Nanobody design against an Ancylostoma Rab-GAP TBC domain-containing protein

The site on this Rab-GAP TBC domain-containing protein from Ancylostoma posed a problem of mixed chemistry. Its helices and loops presented aliphatic and aromatic side chains with acidic and basic residues close by, so a binder had to cover a greasy surface without burying an unpaired charge. The structures and outcomes described here were all computed, and none was measured.

The target sequence was: MCRFTEIFPDCRKLAKLLDNKKSVPELESFMTLYCKKRNVDYKKDSGWIVVLEKILKFDLPPEHLFNVFFAFTTKYIPKETKENAQIYDLFRLLLQYHDPQISSHLDSLKYSPYCYASLWFSTILAGSVDDAVCKALWELYIEKGDPFLIFYMALVLVINARDQLLQVGLEHRESLGPRN

The starting nanobody (VHH) was: DVQLVESGGGLVQPGGSLRLSCAASGRTISDYAMGWFRQAPGKAREFVVAIGWDGRTLDAVSLEGRFTISRDNAKNTVYLQINSLRPEDTAVYYCASSRYPLDPLAIILGQLDYWGQGTLVTVSS

A model of the two together, with the target as the first chain:
């Protein structure tokens, strides 16, 4: 049960991002078929348009495009990526195990993994790292099929940035009082 | 097309204040994370301050709270208030934004797709 009227704005944005290599009607037909095959409504602000953008940039053969998109969105993207999803509790535990200092620091800033990693999990890094890194990760996904790869990559991203993260604090107004 | 245009840079004396502006077009800034970065001559670009879609802010601790981000949604503009200016604050200041709605922590983790041209701030002794 796809809500076709909600597809149009996202496909228009995607057509622009692809420099009109794909027309808006082509993209709408793709998403309509996808929604029908899954028996789901289109989710506005989902990671689907971001995933599709990246797959289209990888210049895959047309016969593979739908199957790769279907696999990523149904197998590799976690079923639940909203604020209360268990994946964020798991990730926090993994982060605490591997780098207790940065885990403590992020807790002191009152940032749960949802706050910074939700896009990572919902798009398998498609909107979050440069294209070369994203392509390498997705090739590994296609080769190995391990849905846990995103957890390892997310850990690497946070831990590699620990020195930058440790230098960040909650903003204070100069001479005025409480934090915003 | 998203476009960010900084303005307000110039020559200021130490101890002074300056407000930089970043006018955005092609999107509604209240839906997105926005950040300020700076690059001094011969140095790497560094994080200054960010604001997320929910209005939460983060700053670089080394800047001692002298830099404050704000936004005016009606003008689709983000501001950087710089107080107690020092010679080491001399830099080109850049406004940047993510492609997607994110919290300000994600800005630090390198999820920025749109950058302005920069505006020069010179603090002369």
């Amino acid at each position: 049960m796809c809500r076709f009227t909600e597809i149009f704005p996202d496909c228009r944005k995607l057509a622009k991002l692809l420099d009109n290599k794909k027309s808006v009607p082509e993209l709408e037909s793709f998403m309509t078929l996808y929604c029908k095959k899954r028996n789901v409504d289109y989710k506005k602000d989902s990671g689907w348009i971001v995933v599709l953008e990246k797959i289209l940039k990888f210049d895959l053969p047309p016969e593979h495009l739908f199957n790769v998109f279907f696999a990523f969105t149904t197998k590799y993207i976690p079923k639940e990526t909203k604020e209360n999803a268990q994946i964020y509790d798991l990730f926090r535990l993994l982060l605490q195990y591997h780098d207790p200092q940065i885990s403590s620091h992020l807790d002191s800033l009152k940032y749960s993994p949802y706050c910074y990693a939700s896009l990572w999990f919902s798009t398998i890094l498609a909107g979050s790292v440069d294209d070369a890194v994203c392509k390498a990760l997705w090739e590994l996904y296609i080769e190995k099929g391990d849905p846990f790869l995103i957890f390892y990559m997310a850990l690497v991203l946070v831990i590699n940035a620990r020195d930058q993260l440790l230098q960040v604090g909650l903003e204070h107004r100069e001479s005025l009082g409480p934090r915003n | 097309d998203v476009q960010l245009v900084e303005s307000g840079g110039g020559l200021v004396q130490p101890g002074g204040s300056l407000r930089l502006s970043c006018a955005a077009s092609g999107r509604t800034i209240s839906d997105y994370a926005m950040g300020w970065f700076r690059q001094a001559p011969g140095k790497a670009r560094e994080f200054v301050v960010a604001i997320g879609w929910d209005g939460r802010t983060l700053d670089a601790v080394s800047l001692e709270g002298r830099f404050t981000i704000s936004r005016d949604n009606a003008k689709n503009t983000v501001y950087l208030q710089i107080n107690s200016l020092r010679p080491e604050d001399t830099a080109v200041y850049y406004c940047a934004s993510s492609r997607y709605p994110l919290d300000p922590l994600a800005i630090i983790l390198g999820q920025l797709d749109y950058w302005g041209q920069g505006t020069l701030v010179t603090v002369s002794s």

Numbering is sequential along each chain and follows no antibody scheme. In the starting model, CDR3 residues Y100, L105 and L109 lay against hydrophobic target residues including V50, Y116, L119 and W120, while the binder's R99 formed a salt bridge with target E53. From CDR2, R56 and L58 met target Y111, and framework residues F47 and V61 covered target V168. Each mutant carried one or two swaps in the binder and was compared with the incumbent, the best design up to that point.

P101→G, in CDR3, increased predicted affinity and became the incumbent. The proline had made no lasting contact, and the glycine only grazed target L119. Elsewhere, binder Y32 and L102 reached target I7, binder Q111 traded contact with target W120 for a backbone hydrogen bond to target S128, and binder L105 left target L165. Removing the rigid proline probably let the loop settle differently.

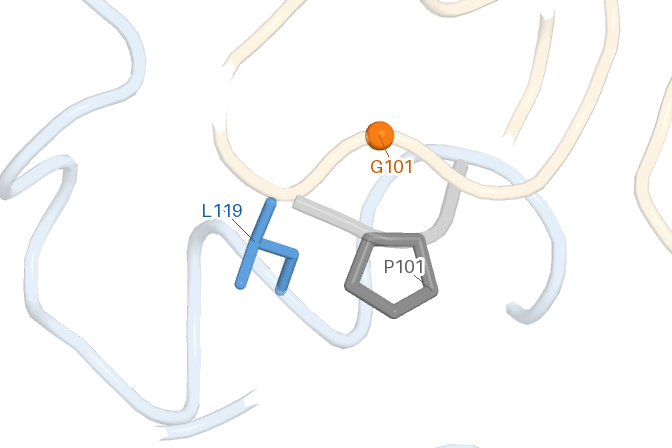
P101→G near target L119, with the old binder laid onto the new pose, the old side chain gray, the new residue orange and the target blue. Dashes in these pictures mark polar contacts in a single prediction; only those that persist from model to model count as bonds in the text.

T57→G in CDR2, with I108→Y in CDR3, was predicted to bind far more weakly. G57 still hydrogen-bonded to target E171, now backbone to backbone. Y108 kept the isoleucine's contacts with target Q164, L165 and V168 and bonded to the backbone of that glutamine. However, the nanobody shifted and lost contacts with target R3, I7 and F8. Either the bulkier ring or the more flexible CDR2 could have moved it.

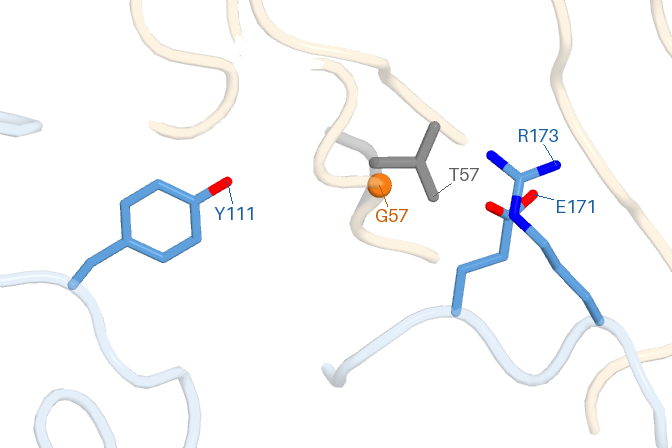
T57→G with target Y111, E171 and R173.

Combining Y100→E and D103→N in CDR3 gave a large predicted loss. The tyrosine had spanned target I7, F8, P9, V50, L119 and G127, whereas glutamate merely brushed target L119. N103 met target Y111 and bonded to the backbone of target C115, but the pose moved and binder R99 lost its salt bridge. A carboxylate was probably a poor match for the nonpolar patch the ring had covered.

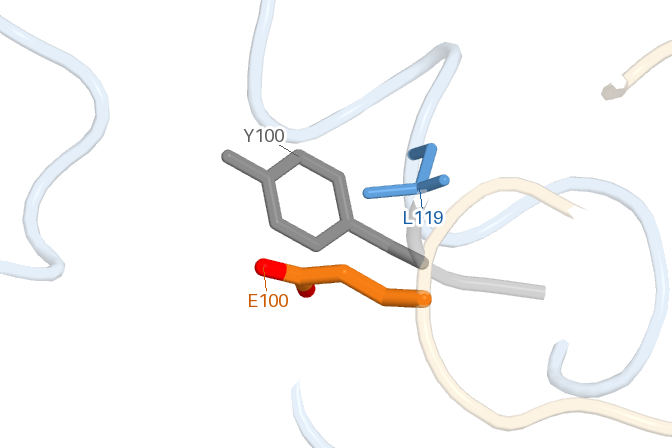
Y100→E near target L119, with the old binder laid onto the new pose.

The mutant carrying Y32→F in CDR1 and Y100→I underperformed in silico. F32 rested on target I7 as the tyrosine had. I100 touched target L119, G127 and S128 but no longer reached target I7, F8, P9 or V50. Although the swaps were not separated, this suggested that a compact hydrophobic side chain could not stand in for a ring.

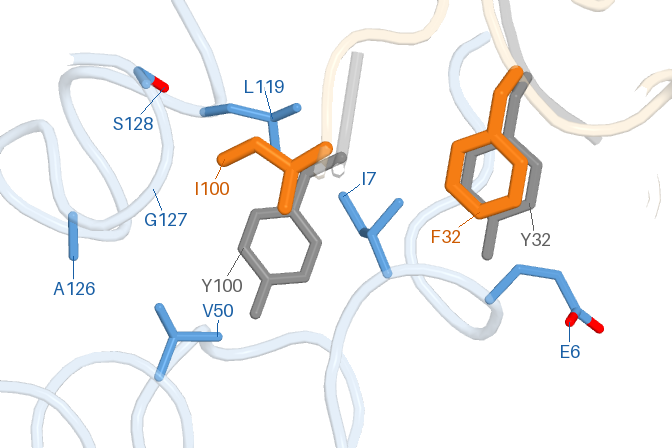
Y100→I and Y32→F with target I7, V50, L119, G127 and S128.

D103→R alone sharply decreased predicted affinity. Arginine lay against target C115 just as aspartate had, but the binder moved, and its Y32, W53 and Y100 parted from target I7, R3 and F8, respectively. The added length or the reversed charge may have been incompatible with the earlier pose.

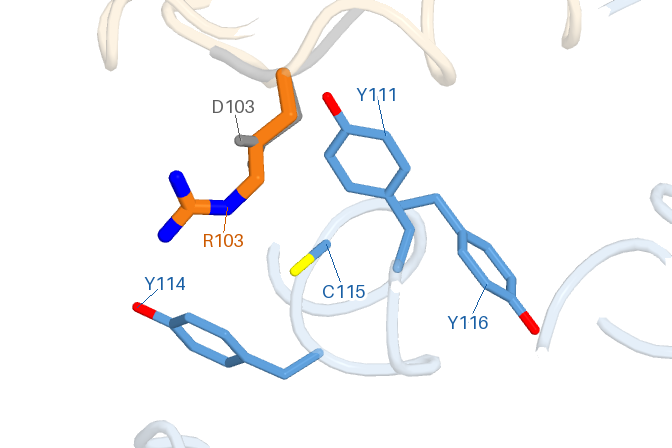
D103→R with target Y111, Y114, C115 and Y116.

With R56→G and L58→F in CDR2, the nanobody was predicted to bind much worse. R56 had hydrogen-bonded to target Y111 and to the backbone of target L109 and K110, while L58 had nestled among target L109, Y111 and L170. The mutant could not be placed reliably on the target, so its contacts offered no explanation.

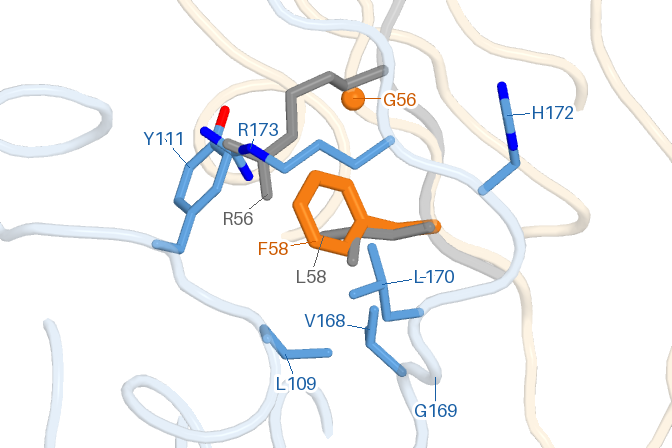
R56→G and L58→F with target L109, Y111, V168 and L170.

A large predicted loss followed S30→E in CDR1 with Y100→R. Binder position 30 made no persistent contact in either form. R100 reached target V50 and L119 but gave up the rest of the tyrosine's patch, and binder Y32 and W53 lost their contacts near the target's N-terminus. A flexible cation seemed no better suited to this surface than glutamate.

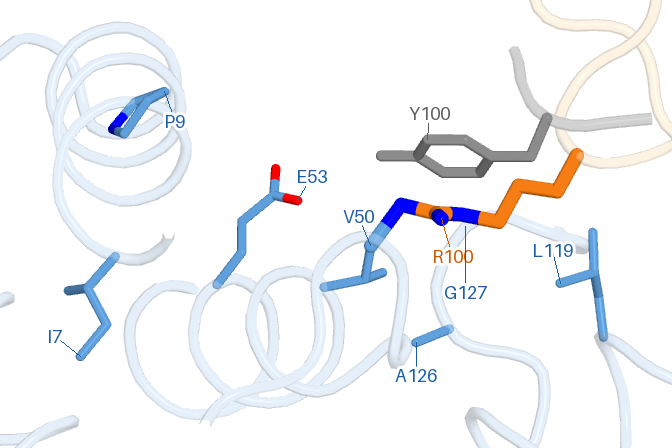
Y100→R with target I7, P9, V50, E53, L119 and G127.

S30→R, paired with P104→K in CDR3, underperformed by a wide margin in silico. S30 had no regular partner, whereas P104 had sat against target Y111. No dependable model of the complex emerged, so the loss of proline's shape and rigidity remained only a possible cause.

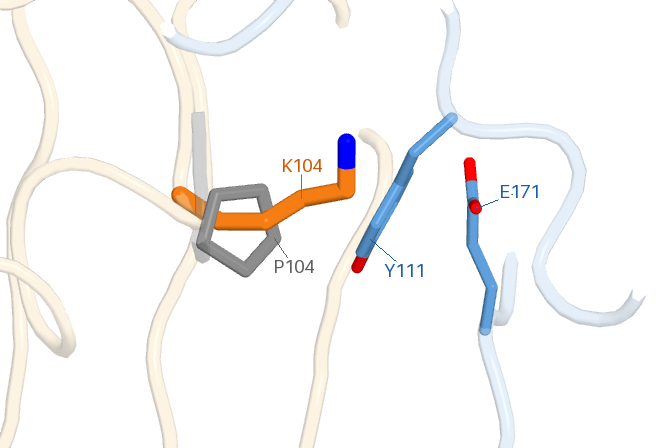
P104→K with target Y111 and E171.

D59→Y in CDR2, with Q111→Y in CDR3, was predicted to bind more tightly, and both swaps were carried forward. Binder Y59 kept the backbone hydrogen bond to target G169 and the contact with target E171. The binder's new Y111 likewise kept the backbone bond to target S128 and lay on target V129 and D130, though without glutamine's hydrogen bond to the latter. These similar contacts did not explain the gain, but removing a negative charge beside target E171 may have helped.

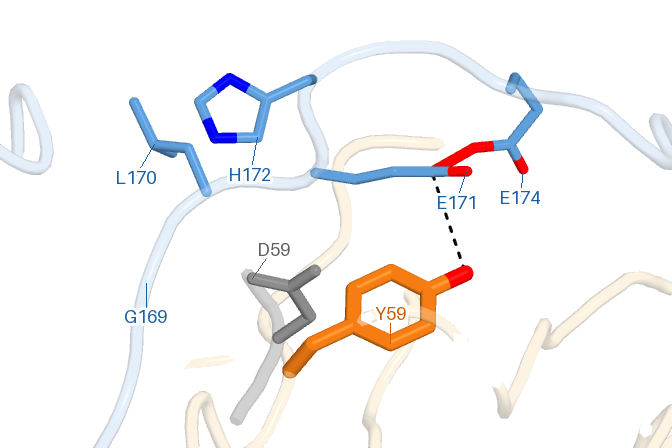
D59→Y with target G169, L170, E171, H172 and E174.

T57→H left predicted affinity about the same and was not kept. Histidine leaned on target E171 and replaced threonine's hydrogen bond to it with one between backbones. Binder D103 gained a hydrogen bond to target Y111 while binder L58 and P104 lost touch with that ring, changes that may have cancelled out.

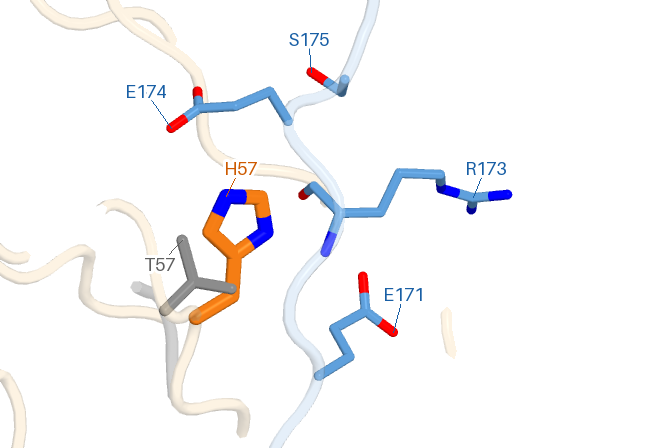
T57→H with target E171, R173, E174 and S175.

G55→S in CDR2 and G110→Y in CDR3 together brought a predicted gain and entered the incumbent. Binder position 55 had no stable contact before or after. Where G110 had only skimmed target S128, the tyrosine lay against target Y116, L119, W120 and S128 and hydrogen-bonded to the backbone of target Y116. Covering this largely hydrophobic patch was a plausible source of the gain, although neither swap was tested alone.

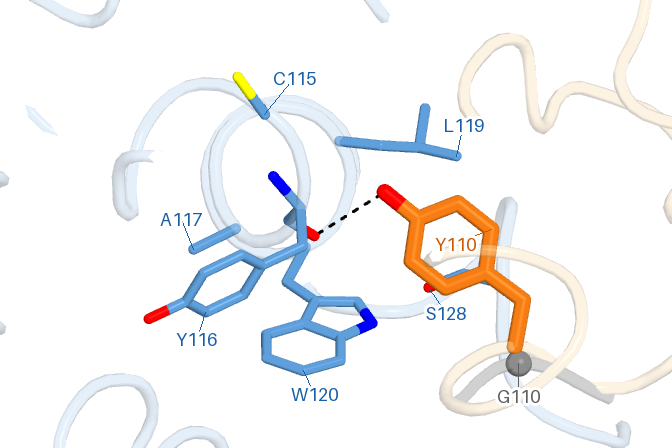
G110→Y with target Y116, L119, W120 and S128.

Predicted affinity decreased steeply with R56→H and I108→T. Arginine had rested on target Y111, and histidine hydrogen-bonded to it while touching target R179. Threonine exchanged the isoleucine's hydrophobic partners, target L165 and V168, for target Q164. The binder also shifted, and its Y110 no longer lay against target Y116. A small polar residue may have served position 108 poorly, but the histidine could have contributed.

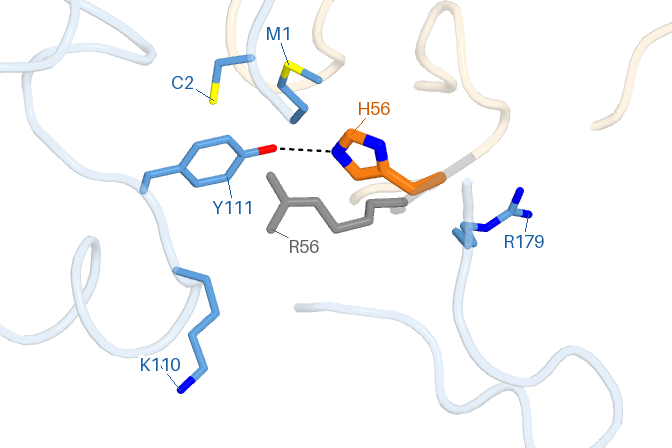
R56→H with target M1, C2, K110, Y111 and R179.

L102→S, in CDR3, was predicted to bind about as well as the incumbent, which stayed in place. Leucine had covered target R3, F4 and I7, whereas serine touched target T5 and hydrogen-bonded to its backbone. This target loop appeared to accept either a greasy or a small polar partner.

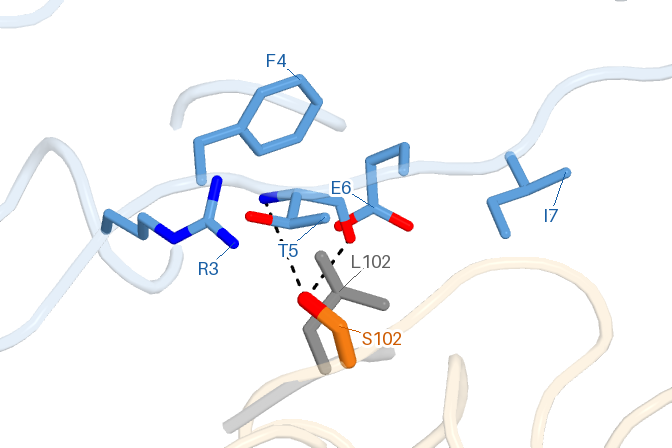
L102→S with target R3, F4, T5, E6 and I7.

L105→I, also in CDR3, made no appreciable difference in silico and was set aside. Leucine had touched target L106, Y111 and Y116, and isoleucine retained only target Y111. The reduced contact did not account for the level result, though it hinted that an exact fit mattered little here.

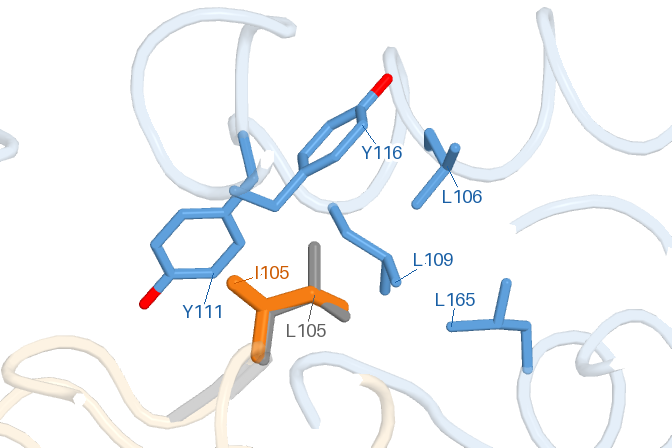
L105→I with target L106, L109, Y111, Y116 and L165.

R56→P combined with L102→S gave neither a predicted gain nor a loss, and the incumbent stood. Proline gave up arginine's contact with target Y111 and scarcely reached target L170 and E171. In a shifted pose, serine replaced leucine's nonpolar contacts with hydrogen bonds to target R3 and T5. Since L102→S alone had also been neutral, the arginine seemed dispensable in this incumbent.

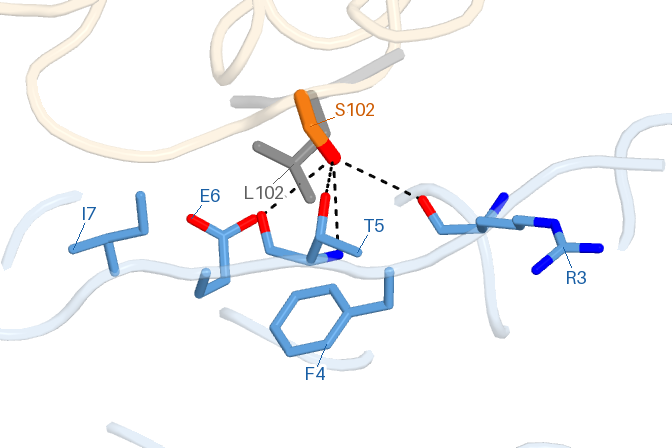
L102→S with target residues R3 through I7.

The mutant with Y59→D and Y110→S was predicted to bind worse. Aspartate kept the backbone bond to target G169 but put a negative charge back near target E171. Serine touched only target S128, giving up the ring's contacts with target Y116, L119 and W120. Both repulsion and lost hydrophobic coverage were plausible causes, and their shares could not be separated.

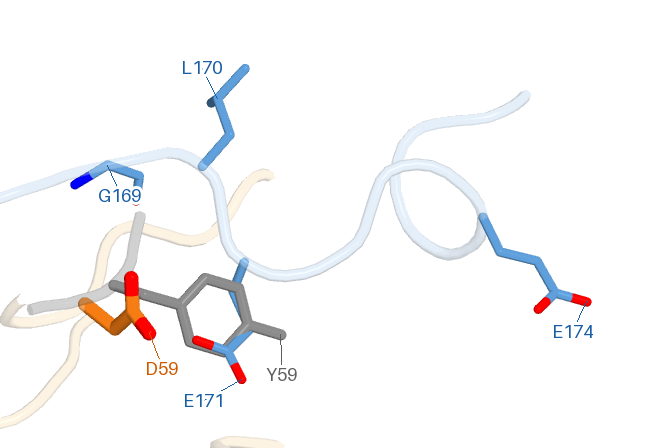
Y59→D with target G169, L170, E171 and E174.

Y100→H with D103→N roughly matched the incumbent in silico and was not adopted. Histidine held on to target V50, L119 and G127, though not target F8 or P9. Asparagine kept aspartate's contact with target Y111 and added a hydrogen bond to the backbone of target C115. The same asparagine had accompanied Y100→E, so that large predicted loss probably came from the glutamate, although the incumbent had changed in between.

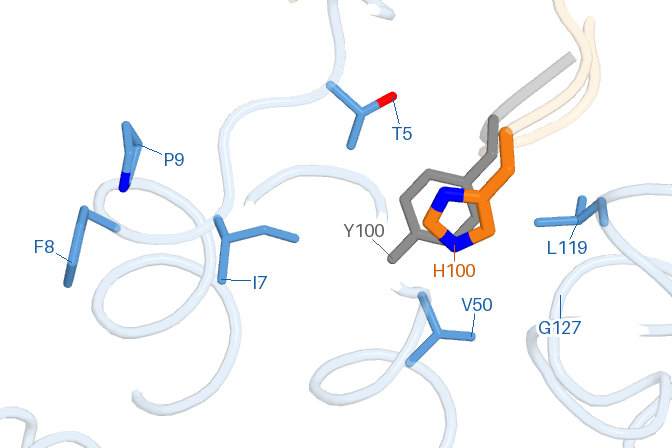
Y100→H with target F8, P9, V50, L119 and G127.

The best design overall carried G55→S, D59→Y, P101→G, G110→Y and Q111→Y. It was predicted to bind far better than the starting nanobody, and its interface was modelled with confidence.

Its sequence was: DVQLVESGGGLVQPGGSLRLSCAASGRTISDYAMGWFRQAPGKAREFVVAIGWDSRTLYAVSLEGRFTISRDNAKNTVYLQINSLRPEDTAVYYCASSRYGLDPLAIILYYLDYWGQGTLVTVSS

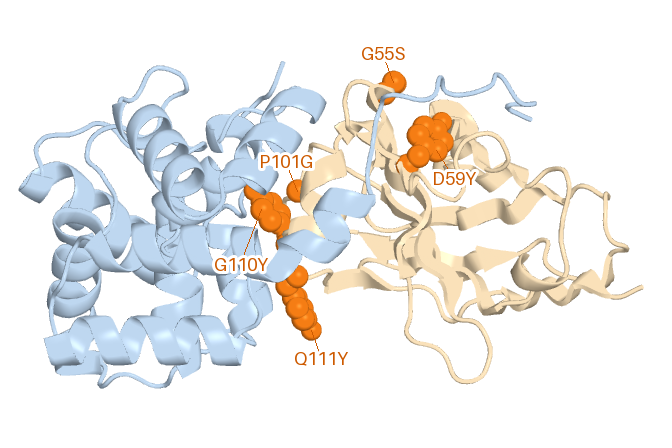
The whole final complex, with the target pale blue, the binder pale orange and the side chains that differ from the start as orange spheres.

Taken together, the predictions favored a CDR3 that spread rings and aliphatic side chains over the target's hydrophobic surface. Binder position 100 did best with a flat ring, tyrosine or histidine, over target V50, L119 and G127. Glycine at binder position 101 gave the only predicted gain traced to a single swap. Tyrosines were favored at binder position 110, against target Y116 and W120, at binder position 111, over target V129 and D130, and at binder position 59, beside the acidic target E171, though each was judged as part of a pair. The favored model also kept binder F47, L58, V61, P104, I108 and L109 on the surface formed by target Y111, Y116, L165 and V168, along with backbone hydrogen bonds to target S128, Q167 and G169 and the salt bridge from binder R99 to target E53.

The predictions tolerated proline at binder position 56, histidine at 57, serine at 102, asparagine at 103 and isoleucine at 105. They disfavored arginine at 103 and, on the evidence of paired swaps, a charged or aliphatic residue at 100, phenylalanine at 58, lysine at 104, tyrosine or threonine at 108, and aspartate at 59 together with a small residue at 110.